# Reshaping a nanobody against ribosomal protein uL23

The target was the bacterial large ribosomal subunit protein uL23.

Target sequence: MDSSYVIKKPLLTEKSTVEMETGRYSFEVDRRASKTDIKEAVEALYGVKVEGVQTQVRKERERRTRFGYVKPSPTKKAIVRLREGDVIELF

Starting nanobody, numbered sequentially rather than by an antibody scheme: QVQLVESGGGLVQAGGSLRLSCAASGFTFSISNMAWFRRAPGKEREFVAAIRWSDGSTYYADSVKGRFTISRDHAKNTVSLQMNSLRPEDTAVYYCAAVTLTRDSRGRRRYKMYWGQGTRVTVSA

Every structure here was a computer model, and every effect on binding was predicted from those models, not measured.

## Round 1: Positions 108 and 109

We began in the nanobody's CDR3 loop, with asparagine in place of Arg108 and leucine in place of Arg109. Arg108 had rested against the target's Glu84 and Gly85, and Arg109 against its Val87.

The pair was predicted to be neutral, so the starting design remained our baseline. Asn108 kept both contacts and hydrogen-bonded to Glu84, while Leu109 only grazed the target and the binder's Tyr111 lost touch with Val87. Gains and losses may have cancelled.

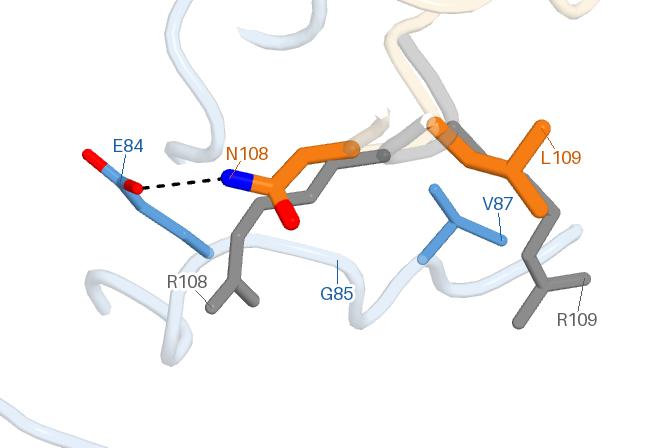
Asparagine and leucine in place of Arg108 and Arg109, with old side chains gray, new ones orange, and target Glu84, Gly85 and Val87 blue. Throughout, dashed lines are the polar contacts of just the one model drawn; the text goes by what most predictions agree on, which may be fewer bonds.

## Round 2: Positions 59 and 109

Next came arginine in place of Tyr59, in CDR2, and histidine in place of Arg109. The original residues had touched the target's Phe91 and Val87, respectively.

This variant was predicted to bind worse and was dropped. It could not be placed reliably on the target, so there were no contacts to tell us which mutation mattered.

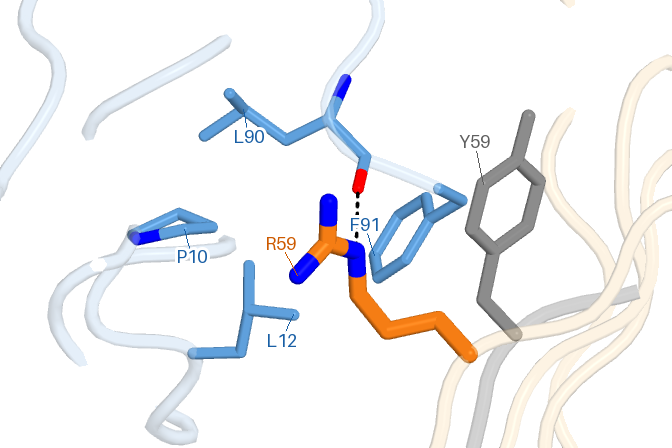
Arginine in place of Tyr59, with target Pro10, Leu12, Leu90 and Phe91.

## Round 3: Position 32

In CDR1, this round put asparagine in place of Ser32, which had no consistent contact with the target.

Predicted binding was essentially unchanged, and the serine stayed. Asn32 just brushed the target's Glu89, apparently too lightly to matter, and the binder's Tyr59 traded target Phe91 for Leu12.

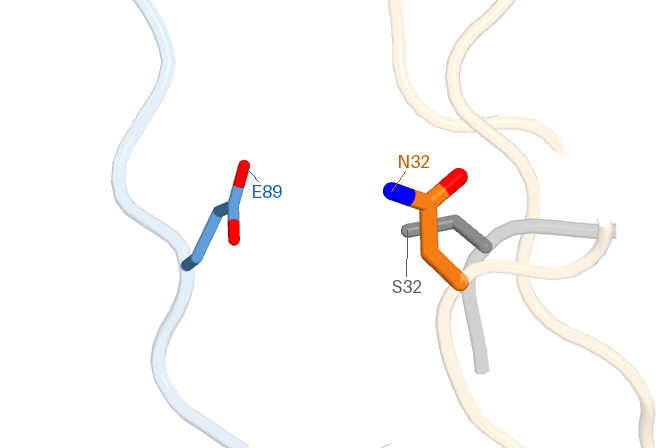
Asparagine in place of Ser32, with target Glu89.

## Round 4: Positions 99 and 109

Back in CDR3, we had alanine in place of Val99, which had leaned on the target's Phe91, and aspartate in place of Arg109, the neighbour of its Val87.

Together they were predicted to be deleterious, and neither was kept. No dependable model of the complex emerged. Lost nonpolar bulk or added negative charge near an acidic target loop could have been responsible, but both were guesses.

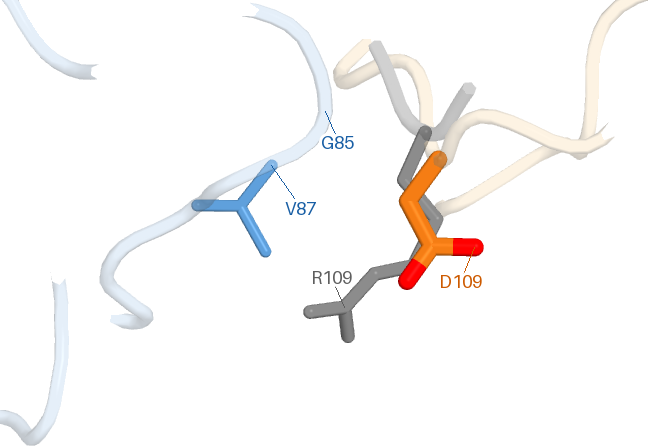
Aspartate in place of Arg109, with target Gly85 and Val87.

## Round 5: Position 110

Here the mutation was lysine in place of Arg110, a CDR3 residue in faint contact with the target's Glu21.

The change was predicted to be neutral, leaving the baseline as it was. Lys110 merely skimmed target Glu21 and Val87, so either positive side chain seemed to serve at this fringe position.

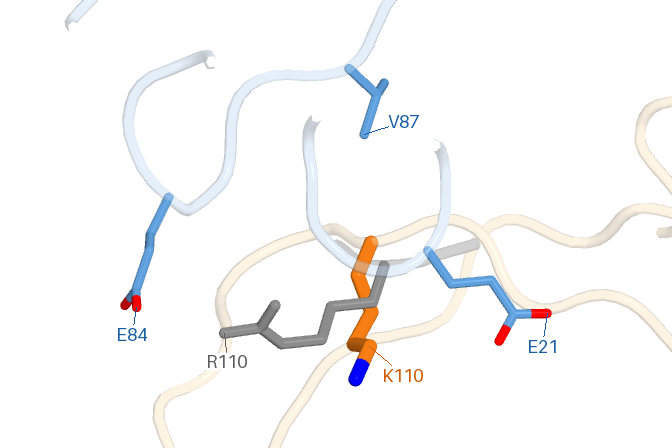
Lysine in place of Arg110, with target Glu21, Glu84 and Val87.

## Round 6: Positions 109 and 112

This round combined asparagine in place of Arg109 with arginine in place of Lys112, both in CDR3. Arg109 had lain against the target's Val87, while Lys112 had scarcely reached its Glu21.

The combination was predicted to weaken binding and was set aside. The modelled complex was too uncertain to explain why.

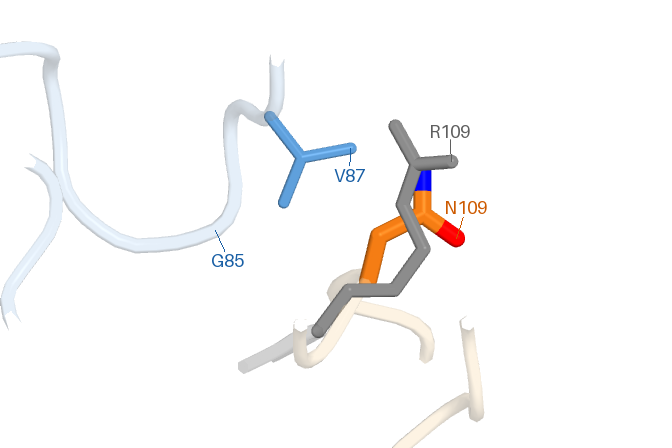
Asparagine in place of Arg109, with target Gly85 and Val87.

## Round 7: Position 101

Then came aspartate in place of Leu101, a CDR3 side chain nestled against the target's Val87.

The nanobody was predicted to bind worse, so the leucine stayed. There was no trustworthy structure to inspect, but a charged group that prefers water would plausibly be a poor partner for a nonpolar valine.

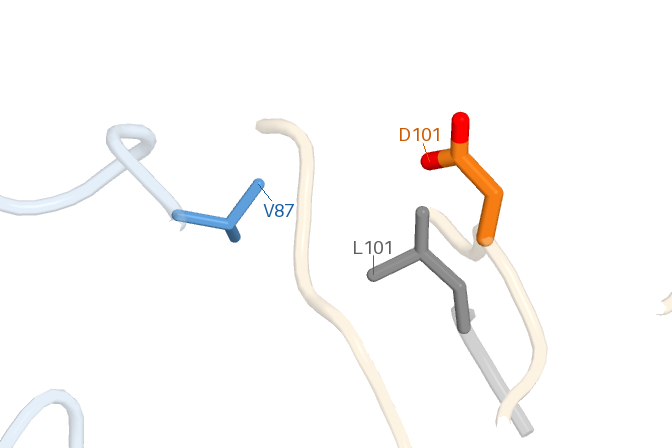
Aspartate in place of Leu101, with target Val87.

## Round 8: Position 108

Now we had glutamine in place of Arg108, which had sat against Glu84 and Gly85 in a target loop.

The predicted effect was neutral, and the baseline held. Gln108 touched the same residues, suggesting that a positive charge was dispensable here, even beside a glutamate.

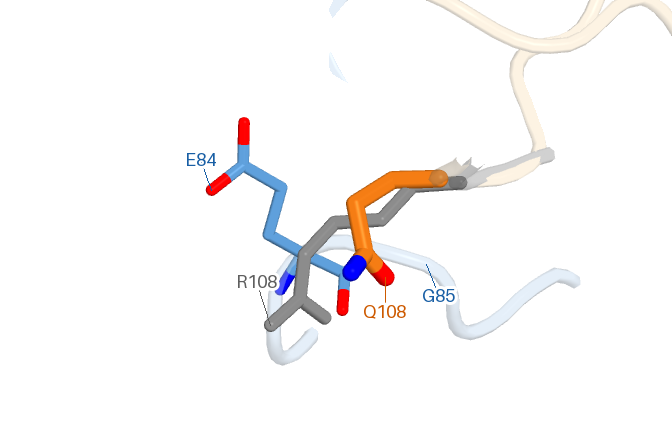
Glutamine in place of Arg108, with target Glu84 and Gly85.

## Round 9: Position 111

Further along CDR3 came isoleucine in place of Tyr111. The tyrosine had spread across the target's Met20, Tyr25, Val87 and Ile88, and hydrogen-bonded to the Ile88 backbone.

This mutation was predicted to be beneficial, and it entered the baseline. Ile111 touched only Tyr25 and Val87, while the binder's Ser32 gained a hydrogen bond to target Glu89. Perhaps the smaller side chain let this version of the nanobody settle differently; the local contacts alone did not explain the gain.

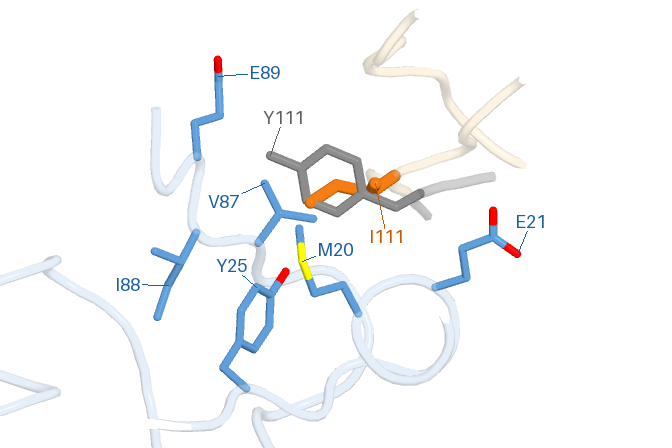
Isoleucine in place of Tyr111, with target residues including Met20, Tyr25, Val87 and Ile88.

## Round 10: Position 32

On that baseline we again saw asparagine in place of Ser32, which now hydrogen-bonded to the target's Glu89.

Once more it was predicted to be neutral and was not adopted. Asn32 made only glancing contact with Glu89, which suggested that the serine's hydrogen bond was worth little by itself.

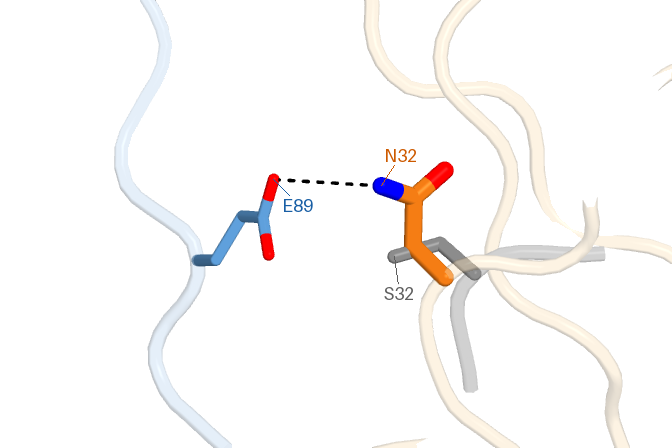
Asparagine in place of Ser32, shown with target Glu89.

## Round 11: Position 113

The next mutation was valine in place of Met113, in CDR3. The methionine had touched Thr17 on a target helix, and its backbone had hydrogen-bonded to the target's Glu21.

Valine was predicted to strengthen binding by a large margin and was carried forward. It kept both interactions and also pressed against Glu21. Elsewhere, the binder's Val99 reached target Met20 and its Lys112 formed a salt bridge with Glu21, although its Ile111 left target Tyr25. A short, less flexible side chain probably let the loop sit more snugly against the helix.

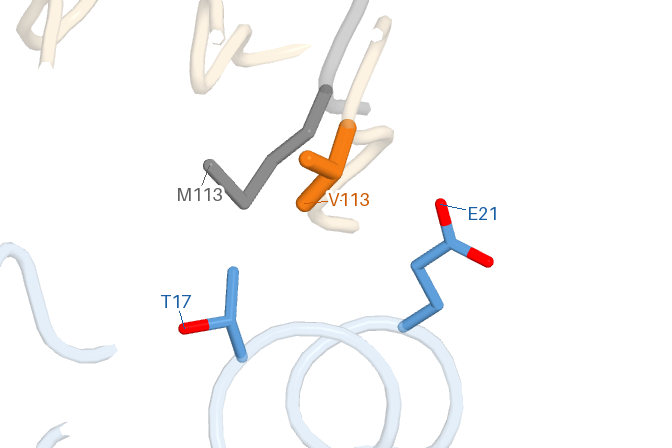
Valine in place of Met113, with target Thr17 and Glu21.

## Round 12: Positions 33 and 55

This round brought phenylalanine in place of Asn33, in CDR1, and serine in place of Asp55, in CDR2. Asn33 had touched the target's Phe91, whereas Asp55 had no lasting contact.

The double mutant was predicted to bind better and became the baseline. Phe33 spanned the target's Met20, Leu90 and Phe91, while Ser55 still had no regular partner. The binder's Arg52 shifted from Phe91 to a salt bridge with target Glu89, and the contacts just gained by Val99 and Lys112 fell away. An aromatic ring on a hydrophobic patch was an appealing explanation, but removing a negative charge might also have helped against this acidic site, and neither mutation was tested alone.

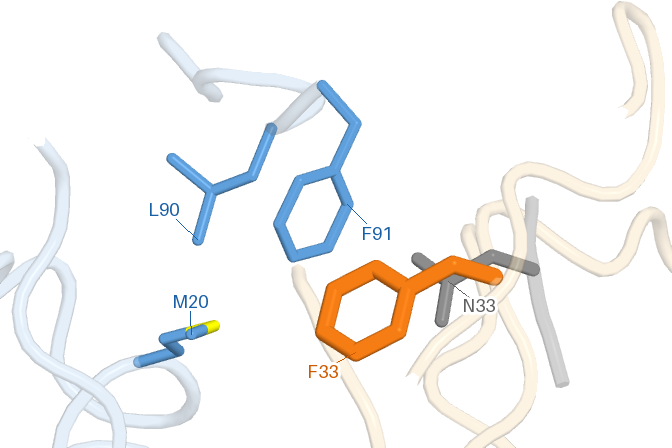
Phenylalanine in place of Asn33, with target Met20, Leu90 and Phe91.

## Round 13: Position 99

We then had isoleucine in place of Val99, which by now only brushed the target's Thr17 and Met20.

It was predicted to bind about as well, and the valine stayed. Ile99 made fuller contact with both residues, so more contact evidently did not guarantee a better prediction.

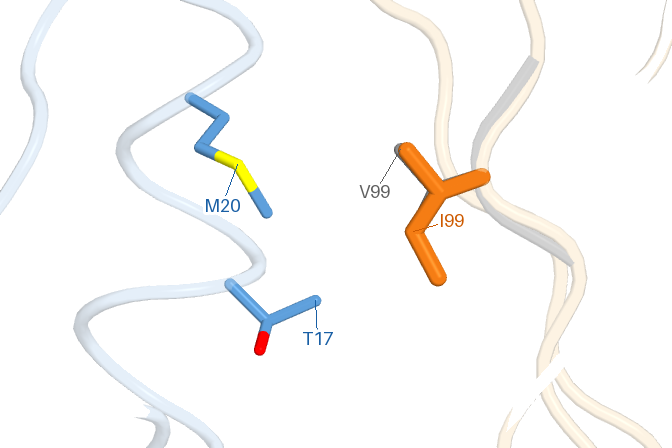
Isoleucine in place of Val99, with target Thr17 and Met20.

## Round 14: Position 109

Asparagine in place of Arg109 now appeared on its own. The arginine had rested on the target's Val87 and hydrogen-bonded to the backbone of its Gly85.

The mutation was predicted to be neutral and was not kept. Asn109 hardly reached either residue, so those interactions seemed expendable. That cast suspicion on Arg112 in round 6, although the baseline had changed since then.

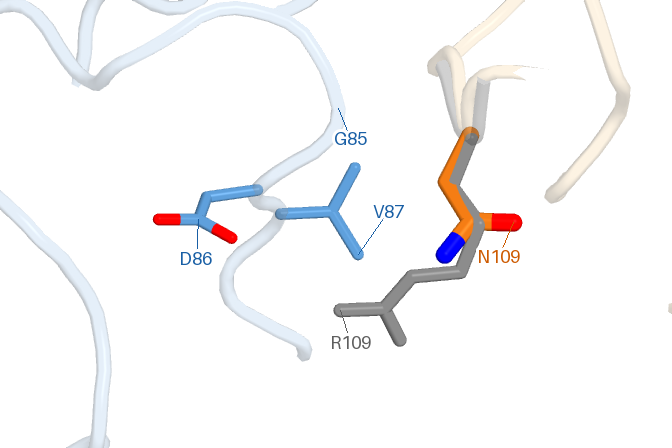
Asparagine in place of Arg109, with target Gly85, Asp86 and Val87.

## Round 15: Position 111

Next was a reversion, tyrosine in place of Ile111, which at this point touched the target's Met20 and Val87.

Predicted binding hardly moved, and the baseline retained isoleucine. Tyr111 added target Tyr25 and the hydrogen bond to the Ile88 backbone, and the binder's Arg52 reached Phe91. However, its Ser32 lost target Glu89 and its Phe33 lost target Leu90. Isoleucine's earlier advantage apparently depended on the surrounding sequence.

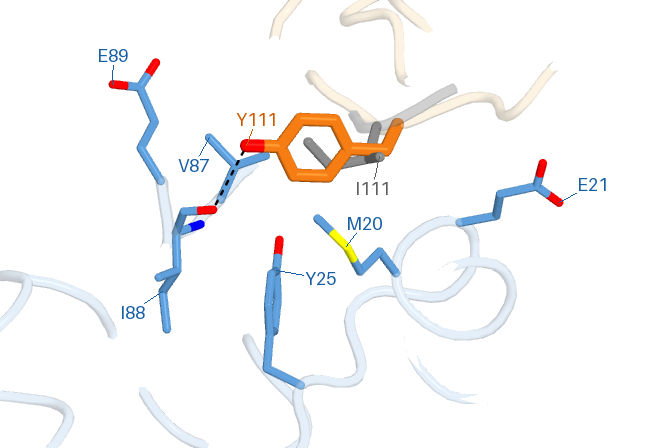
Tyrosine in place of Ile111, with target residues including Met20, Tyr25, Val87 and Ile88.

## Round 16: Positions 33 and 113

Here we had tyrosine in place of Phe33 and isoleucine in place of Val113. Phe33 had covered the target's Met20, Leu90 and Phe91, and Val113 its Thr17 and Glu21.

The pair was predicted to be deleterious and was discarded. Tyr33 held only Phe91, while Ile113 kept valine's contacts, including the backbone hydrogen bond. In the binder's framework, Phe37 lost target Thr13 and Glu14, and Trp115 also lost Glu14. The hydroxyl may have suited the nonpolar patch poorly, or the extra bulk may have nudged the framework away; the two could not be separated.

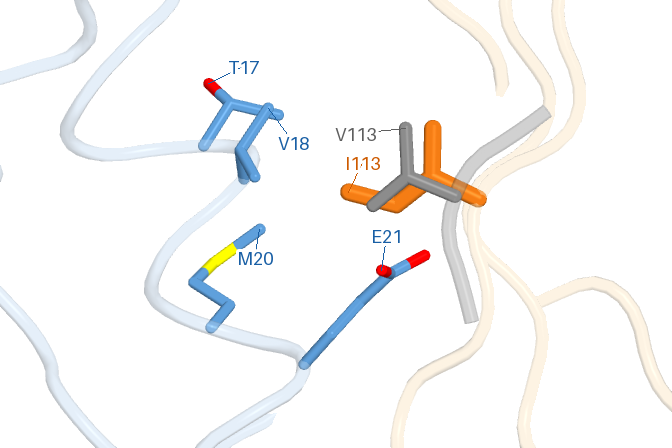
Isoleucine in place of Val113, with target Thr17, Val18, Met20 and Glu21.

## What the predictions favored

The best design came from round 12 and was predicted to bind far better than the start. It carried Phe33, Ser55, Ile111 and Val113.

Final sequence: QVQLVESGGGLVQAGGSLRLSCAASGFTFSISFMAWFRRAPGKEREFVAAIRWSSGSTYYADSVKGRFTISRDHAKNTVSLQMNSLRPEDTAVYYCAAVTLTRDSRGRRRIKVYWGQGTRVTVSA

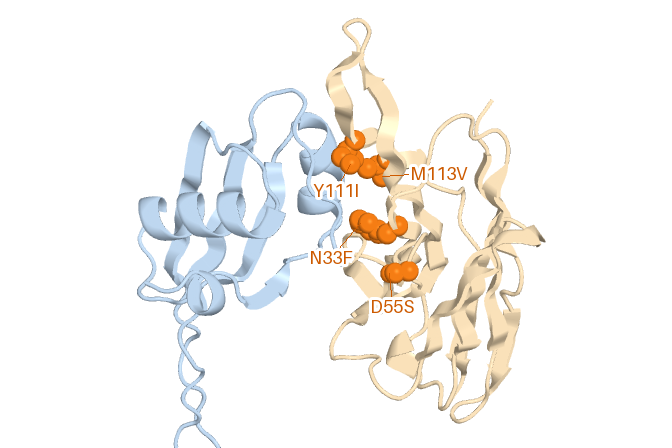
The whole final complex, with the target pale blue, the binder pale orange, and side chains that differ from the start as orange spheres.

So what did uL23 want from a binder? The predictions favored compact nonpolar side chains in CDR3: above all Val113 against target Thr17 and Glu21, along with Leu101 and Ile111 against target Val87, although tyrosine eventually served equally at 111. They also favored Phe33, introduced together with Ser55, over the target's Met20, Leu90 and Phe91.

Around that core, the binder's aromatic Phe37, Phe47, Tyr59 and Trp115 lined the target's stretch from Pro10 to Thr17, while its Arg45 and Arg52 formed salt bridges with target Glu14 and Glu89. Binder positions 32, 108, 109 and 110 tolerated the single polar mutations tried, without predicted gain.

The predictions argued against aspartate at 101, and against pairing tyrosine at 33 with isoleucine at 113. They also disfavored the double mutants that changed position 109 alongside Arg59, Ala99 or Arg112. Overall, they favored a close nonpolar fit over simply adding contacts.